# Mutating a minibinder against a thioredoxin family protein

The target was a thioredoxin family protein from a Syntrophomonadaceae bacterium, possibly a single domain of it. The site was a largely helical surface with adjoining loops, met by helices 1 and 4 of a 94-residue minibinder.

Target sequence: MGQEKILVEVYDGIAGGCSSCAGCSAQGDCGPGVSPAEATAELAKELTQSFGAGVEVQFIDTKDQGIQEYAQLWPLLRNGYQFPFVFIGGRPRMAGGIHIEKIKEFIGEFTVNQQ

Starting binder: SKKEERERNFLKFIMEDLRIIYEKLKERGLEKIAEKILKLFKIDPKDVKKILEAIKEIIEDFEKNAGDENKDILYQLKQIYLFLAAFYRKLAAN

Co-folded model of the target and the binder:
């Protein structure tokens, strides 16, 4: 079969509100829970299990490199969307969380439509 | 270089966001805070530390004096501060 891989990119970055609000725990990563990196590893495991070599998952941590290197994120940030961001096939599909079952549904529909 | 071009474009993006915030503040009648934003445009864009200090003071004034109905603007300004601070930390590391 051809080299048809669906690229899933997960961007992590500086969470808003949490760094400027003492005692605020409404912003995802502030409390006990799964970090975006851990969630992406779980996503990669689930997508490999469901789709094998038909999908590739990349995790991009923008906290160290800075968002100045990722101009594709700037419009999302300007419009108030928050990390993490999920890009599928180079297009933004999800913000504010990593919803594995929805991602699996989208990829399943995407592969059916390409046949 | 392409790195310098991206950094210049990022600072331009940040300044455009500050202009948007300025216009929103004017539309909502927050003239005193809007005038403080306007003063940021007189700072040398390369003096990121000075811009950060000024934005921090504006955020503190906003928290004291703007009502809850303007928290959306406050969050936007805080996001700008965080991204610019991360950029400044990267510059200082080089």
């Amino acid at each position: 079969m051809g080299q048809e891989k669906i690229l899933v990119e997960v961007y992590d970055g500086i969470a808003g509100g949490c760094s400027s609000c003492a005692g605020c725990s409404a912003q995802g990563d502030c409390g006990p829970g799964v970090s975006p990196a851990e969630a992406t590893a779980e996503l990669a495991k689930e997508l490999t299990q469901s789709f094998g070599a038909g999908v590739e998952v990349q995790f991009i941590d923008t906290k160290d490199q800075g968002i100045q290197e990722y101009a594709q994120l700037w419009p999302l940030l300007r419009n108030g969307y928050q990390f993490p961001f999920v890009f599928i096939g180079g297009r933004p599909r999800m913000a504010g969380g990593i919803h594995i079952e929805k991602i699996k549904e989208f990829i399943g529909e995407f592969t059916v439509n390409q046949q | 270089s392409k790195k310098e071009e991206r950094e210049r474009n990022f600072l331009k993006f940040i300044m455009e966001d500050l202009r948007i915030i300025y216009e929103k503040l004017k539309e909502r009648g927050l003239e005193k805070i809007a005038e403080k934003i306007l003063k940021l445009f007189k700072i040398d864009p390369k003096d990121v530390k000075k811009i950060l200090e000024a934005i921090k003071e504006i955020i503190e004034d906003f928290e004291k004096n703007a009502g809850d109905e303007n928290k959306d603007i406050l969050y936007q300004l805080k996001q700008i501060y965080l991204f610019l601070a991360a950029f400044y930390r990267k510059l200082a590391a080089n």

At the outset, binder Phe10, Phe13 and Phe83 covered a patch that included target Ile67, Trp74 and Leu77. Binder Arg6 formed a salt bridge with target Glu69, and binder Glu16 and Asp17 paired with target Arg78.

All structures were predicted, and changes in binding were computed from them rather than measured. Each candidate was a mutant of the parent, the best binder up to that point.

## Helix 1, facing target Trp74 and Arg78

Candidate 1, Phe10→Tyr/Phe13→Tyr/Lys78→Leu, was predicted to diminish binding. In the parent, Phe10 lay against target Ile67, Gln68 and Trp74, and Phe13 against target Trp74 and Arg78, while binder Lys78 had no lasting contact. The mutant could not be placed reliably. Burying two hydroxyls may have been costly, but the three mutations were not separated.

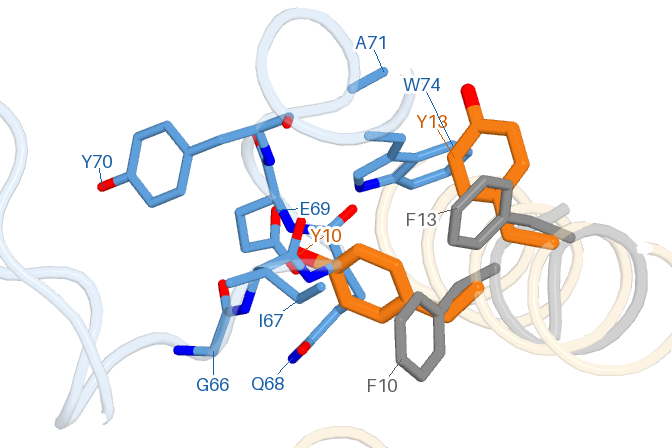
Phe10→Tyr/Phe13→Tyr laid onto the parent's pose near target Ile67, Gln68 and Trp74, with old side chains gray, new ones orange and target residues blue. These views use one predicted model apiece and draw its polar contacts as dashes; some don't hold up in repeat predictions, and the text doesn't count them.

Asn9→Gln/Phe13→Ile, candidate 2, had a negative predicted effect. Both original residues touched target Trp74, and Phe13 also made a backbone hydrogen bond with target Arg78. No dependable pose emerged. A branched isoleucine probably covered the indole less well than a flat ring, although the longer glutamine could also have interfered.

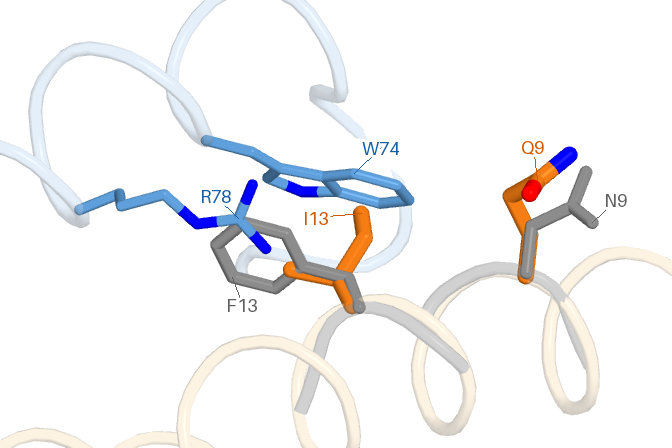
Asn9→Gln/Phe13→Ile on the parent's pose, beside target Trp74 and Arg78.

Candidate 3 carried Glu16→Ser/Arg89→Lys and was predicted to destabilize the complex. Binder Glu16 had formed a salt bridge with target Arg78, whereas Arg89 had no regular partner. A short, neutral serine could not supply that charge pair, one possible cause, but the mutant's position was too uncertain to tell.

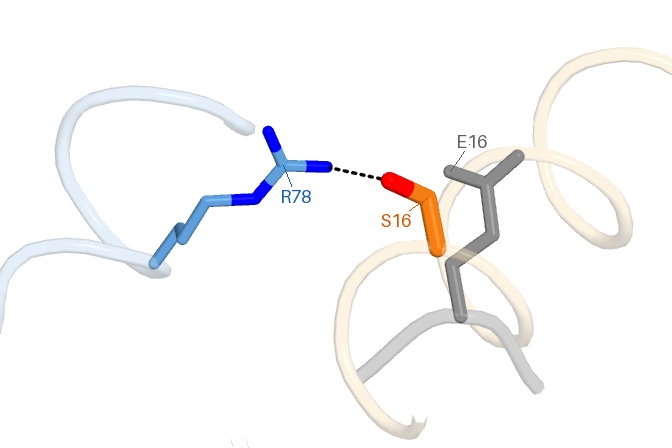
Glu16→Ser next to target Arg78.

## Helix 4 and its neighboring helices

For candidate 4, Leu82→Asn, predicted binding was essentially unchanged, and the parent was retained. Both side chains rested on target Ile14, in a loop, suggesting that this contact did not need a hydrophobic binder residue.

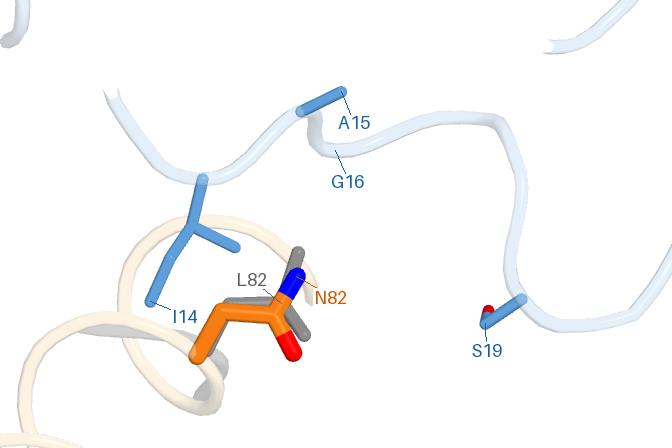
Leu82→Asn beside target Ile14, Ala15, Gly16 and Ser19.

The predicted effect of Glu53→Asp, candidate 5, was negative. This helix 3 residue had no persistent contact with the target, yet shortening it left the complex without a well-defined pose. The contacts did not explain the result.

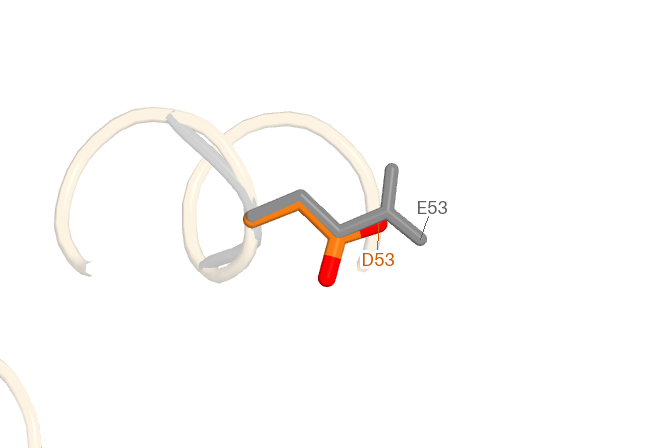
Glu53→Asp on the parent's pose, with no target residue close enough to draw.

Candidate 6, Glu16→Asp/Phe83→Leu, was predicted to diminish binding. Binder Phe83 had nestled against Ile67, Leu77 and the target's own Phe83. Leucine offered less hydrophobic surface, and aspartate had less reach toward target Arg78. With no trustworthy pose, neither mutation could be singled out.

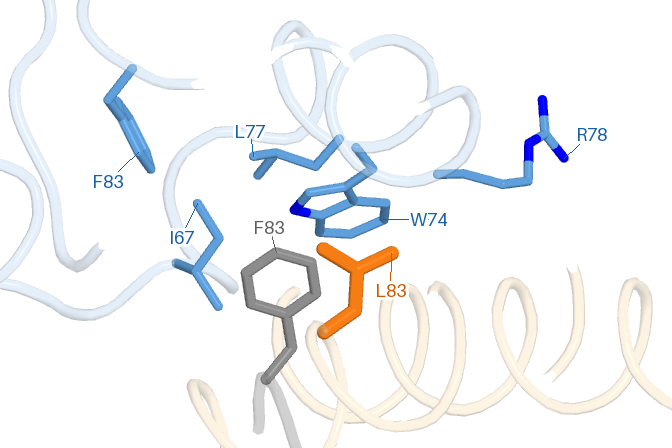
Binder Phe83→Leu among target Ile67, Trp74, Leu77 and Phe83.

Phe87→His in candidate 7 was predicted to destabilize the complex. The phenyl ring had leaned on target Gln68, and the mutant's placement was unresolved. The smaller, more polar imidazole was presumably a poorer cover for that surface, even though glutamine is itself polar.

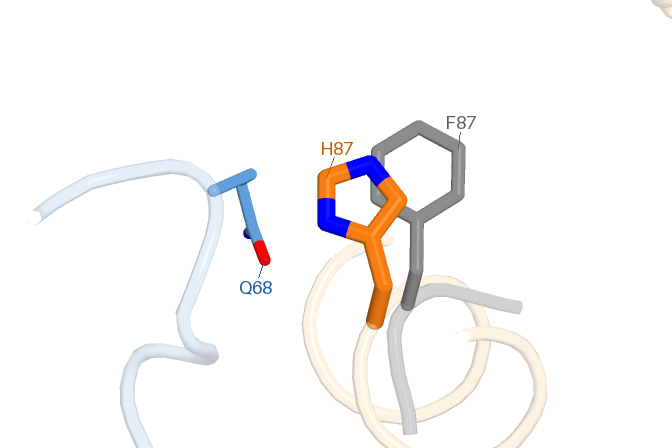
Phe87→His on the parent's pose, next to target Gln68.

Candidate 8 combined Arg6→Asn/Phe83→Leu, was predicted to boost binding and became the parent. Asn6 replaced the salt bridge to target Glu69 with a hydrogen bond and also touched target Gln68. Leu83 kept target Ile67 and Leu77 but no longer reached target Phe83.

The pose shifted, bringing binder Gln79 against target Arg78 and Gly80, and binder Lys90 against target Gly66. Target Arg78 lost its salt bridge with binder Glu16 and its backbone hydrogen bond with binder Phe13. Because Leu83 had also appeared in candidate 6, its value may have depended on the accompanying mutation, or Asn6 may have supplied the gain.

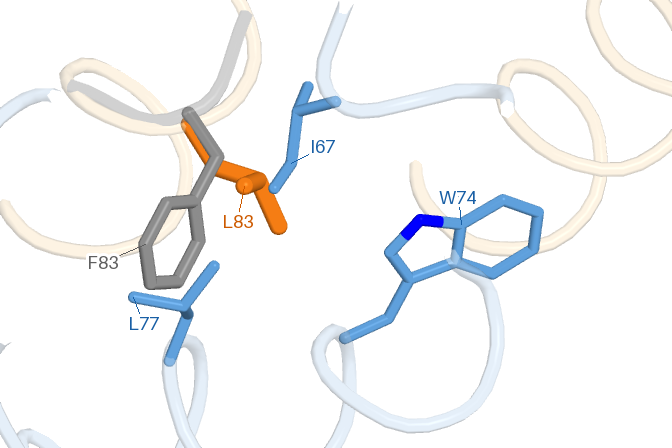
Phe83→Leu near target Ile67, Trp74 and Leu77, with the old binder laid onto the new pose.

## The aromatic contacts around target Trp74

Phe13→Leu alone, candidate 9, had a strongly negative predicted effect. The parent's ring had spanned target Trp74 and Arg78, and without it no convincing pose was found. Hydrophobicity alone was apparently insufficient; a flat aromatic face is well suited to both an indole and an arginine side chain.

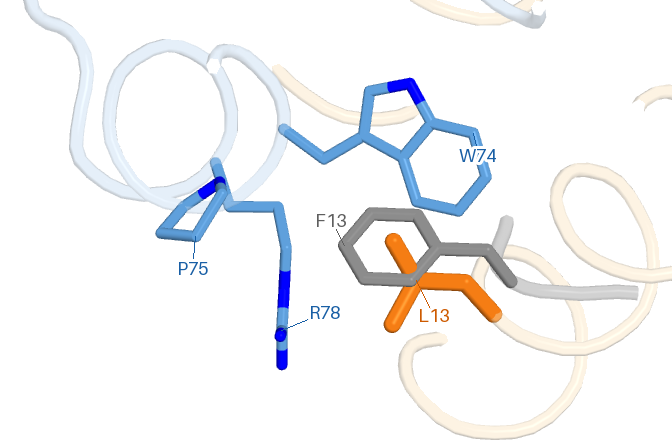
Phe13→Leu beside target Trp74, Pro75 and Arg78.

Candidate 10, Phe13→Trp/Ala86→Leu/Phe87→Glu, was predicted to destabilize the complex severely. Binder Ala86 had only grazed target Ile14 and Ile67, so leucine added bulk there, as tryptophan did beside target Trp74. Glutamate put a charge where a ring had covered target Gln68. Crowding and lost packing were both plausible, but no reliable structure distinguished them.

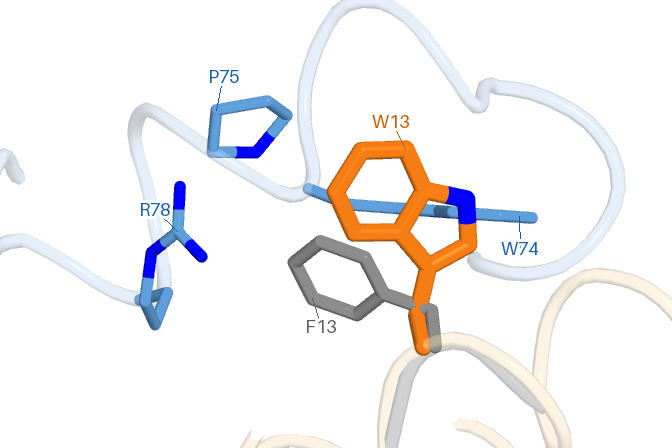
Phe13→Trp on the parent's pose, with target Trp74, Pro75 and Arg78.

## The edge from target Asp64 to Glu69

With Asn6→Leu/Lys90→Gln, candidate 11 was predicted to diminish binding sharply. Binder Asn6 had hydrogen-bonded to target Glu69, and Lys90 to the backbone of target Asp64 while lying along target Gln65 and Gly66. Leucine could not form the first bond, and glutamine may have been too short for the second. The new contacts remained undetermined.

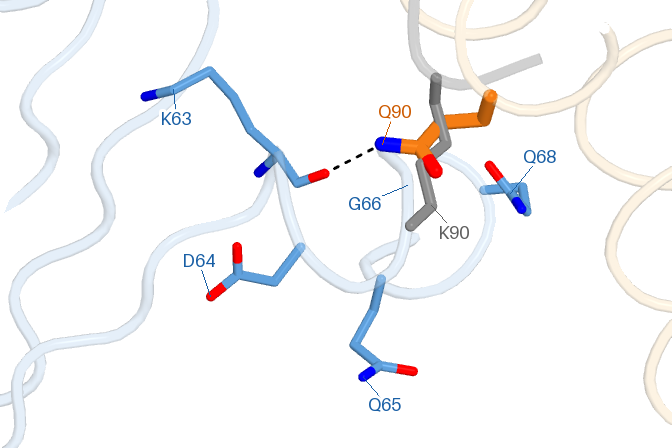
Lys90→Gln near target Asp64, Gln65, Gly66 and Gln68.

Lys90→Tyr, candidate 12, was predicted to stabilize the complex and was carried forward. Tyrosine gave up the bond to target Asp64, kept target Gln65 and Gly66, and added target Gln68. Elsewhere, binder Leu83 gained contact with target Trp74. A broad ring lying over this glycine-containing stretch seemed to be worth more than the lysine's hydrogen bond.

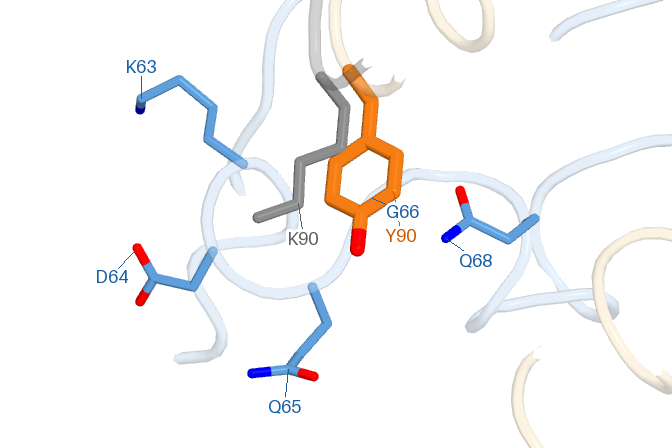
Lys90→Tyr near target Asp64, Gln65, Gly66 and Gln68.

## Target Arg78 and the face of helix 4

Candidate 13, Asp17→Ser/Ile20→Val, had a positive predicted effect and became the parent. At binder position 17, a hydrogen bond to target Arg78 replaced the salt bridge and packing. Position 20 had no consistent contact in either parent or mutant. The arginine apparently did not need an acidic partner here, although the gain could not be assigned to serine alone.

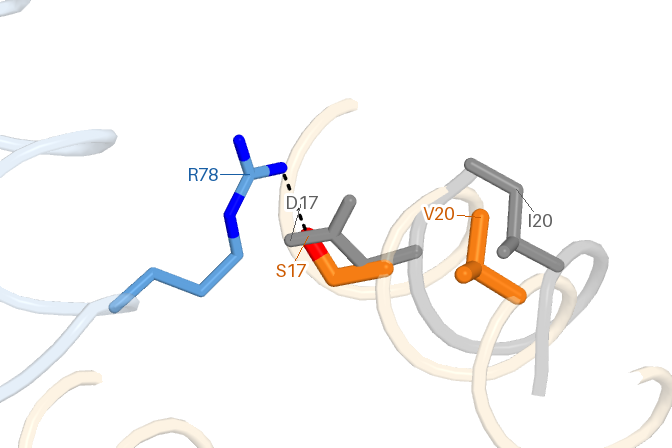
Asp17→Ser/Ile20→Val beside target Arg78.

Glu7→Lys/Leu83→Arg in candidate 14 was predicted to destabilize the complex greatly. Binder Glu7 had merely brushed target Gln68, whereas Leu83 sat among target Ile67, Trp74 and Leu77. The mutant had no clear binding position. Forcing a charge into that hydrophobic patch was the likelier cause, though it was not tested separately.

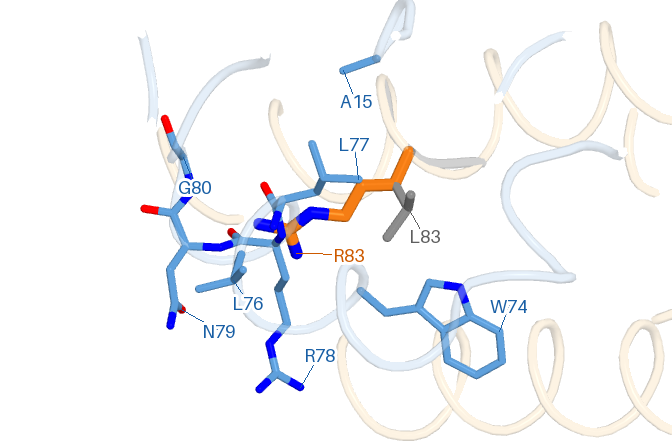
Leu83→Arg on the parent's pose, near target Trp74, Leu77 and Arg78.

Candidate 15, Gln79→Met/Leu82→Asn/Tyr90→Phe, was predicted to boost binding, and all three mutations were kept. Met79 retained the contacts with target Arg78 and Gly80, and Phe90 those with target Gln65, Gly66 and Gln68. Binder Leu82 had by now rested on target Gly16; asparagine only skimmed that residue and its neighbor Ala15. Since Leu82→Asn had been neutral in the earlier pose, the gain may have come from making the same contacts at 79 and 90 with less polar groups, which shed water more easily.

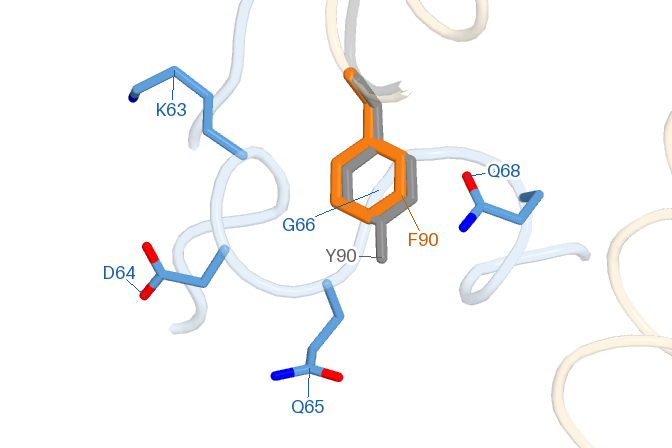
Tyr90→Phe beside target Gln65, Gly66 and Gln68.

The predicted effect of Ser17→Pro/Met79→Phe, candidate 16, was strongly negative. Pro17 touched target Arg78 without serine's hydrogen bond, and Phe79 exchanged target Arg78 for Asn79 while keeping Gly80. Binder Tyr75 lost target Gly80, and binder Leu83 lost target Trp74. Binder Phe13 and Glu16 recovered their original polar bonds to target Arg78, but these did not compensate. Proline may have distorted helix 1, and the rigid ring may have displaced helix 4.

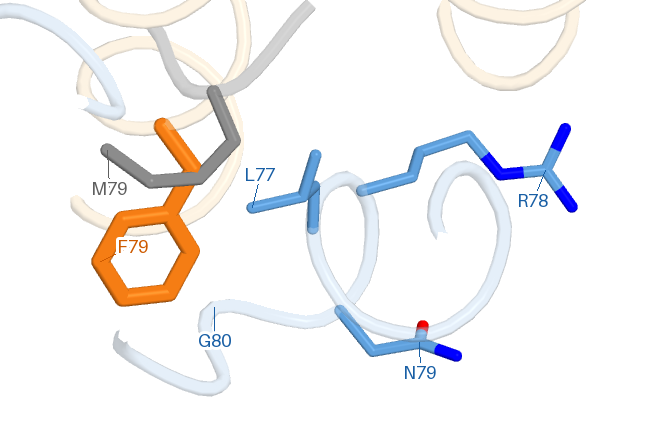
Met79→Phe beside target Leu77, Arg78, Asn79 and Gly80.

Candidate 17, Phe87→Thr/Arg89→Asn, was predicted to diminish binding greatly. Binder Phe87 had covered target Gln68, while Arg89 made only glancing contact with target Ile14, Ala15 and Gly16. No credible pose remained. Loss of the ring was a likely cause, as in candidate 7, and both new residues also tend to form helices poorly.

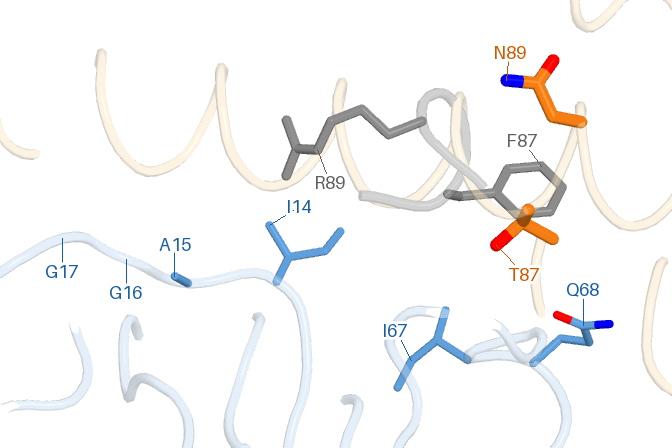
Phe87→Thr/Arg89→Asn near target Ile14, Ala15, Gly16, Ile67 and Gln68.

## The whole interface

Candidate 15 was the best design overall and was predicted to bind far better than the starting binder. It carried Arg6→Asn/Asp17→Ser/Ile20→Val/Gln79→Met/Leu82→Asn/Phe83→Leu/Lys90→Phe, and its interface was modelled with confidence.

Final binder: SKKEENERNFLKFIMESLRVIYEKLKERGLEKIAEKILKLFKIDPKDVKKILEAIKEIIEDFEKNAGDENKDILYQLKMIYNLLAAFYRFLAAN

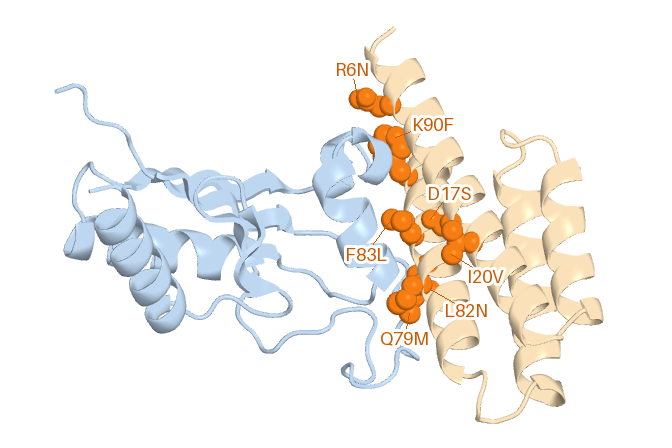
The final complex, with the target pale blue, the binder pale orange and side chains that differ from the start as orange spheres.

The predictions favored a hydrophobic center, with binder Phe10 and Phe13 around target Trp74 and binder Leu83 against target Ile67, Trp74 and Leu77. Along helix 4, they favored phenyl rings at 87 and 90 over the stretch from target Gln65 to Gln68, and a flexible methionine at 79 beside target Arg78 and Gly80. Small, neutral hydrogen-bonding residues at binder positions 6 and 17 suited target Glu69 and Arg78, while binder Asn9 and Tyr75 added packing. Support was most direct for phenylalanine at 13 and 87 and an aromatic ring at 90, where single mutations isolated the effect.

The predictions disfavored replacing Phe13 or Phe87 with any residue tried. Combinations that included a charge at 83, leucine at 6, or proline at 17 with a ring at 79 also fared badly. Overall, well-fitted packing appeared to matter more to predicted binding than preserving salt bridges.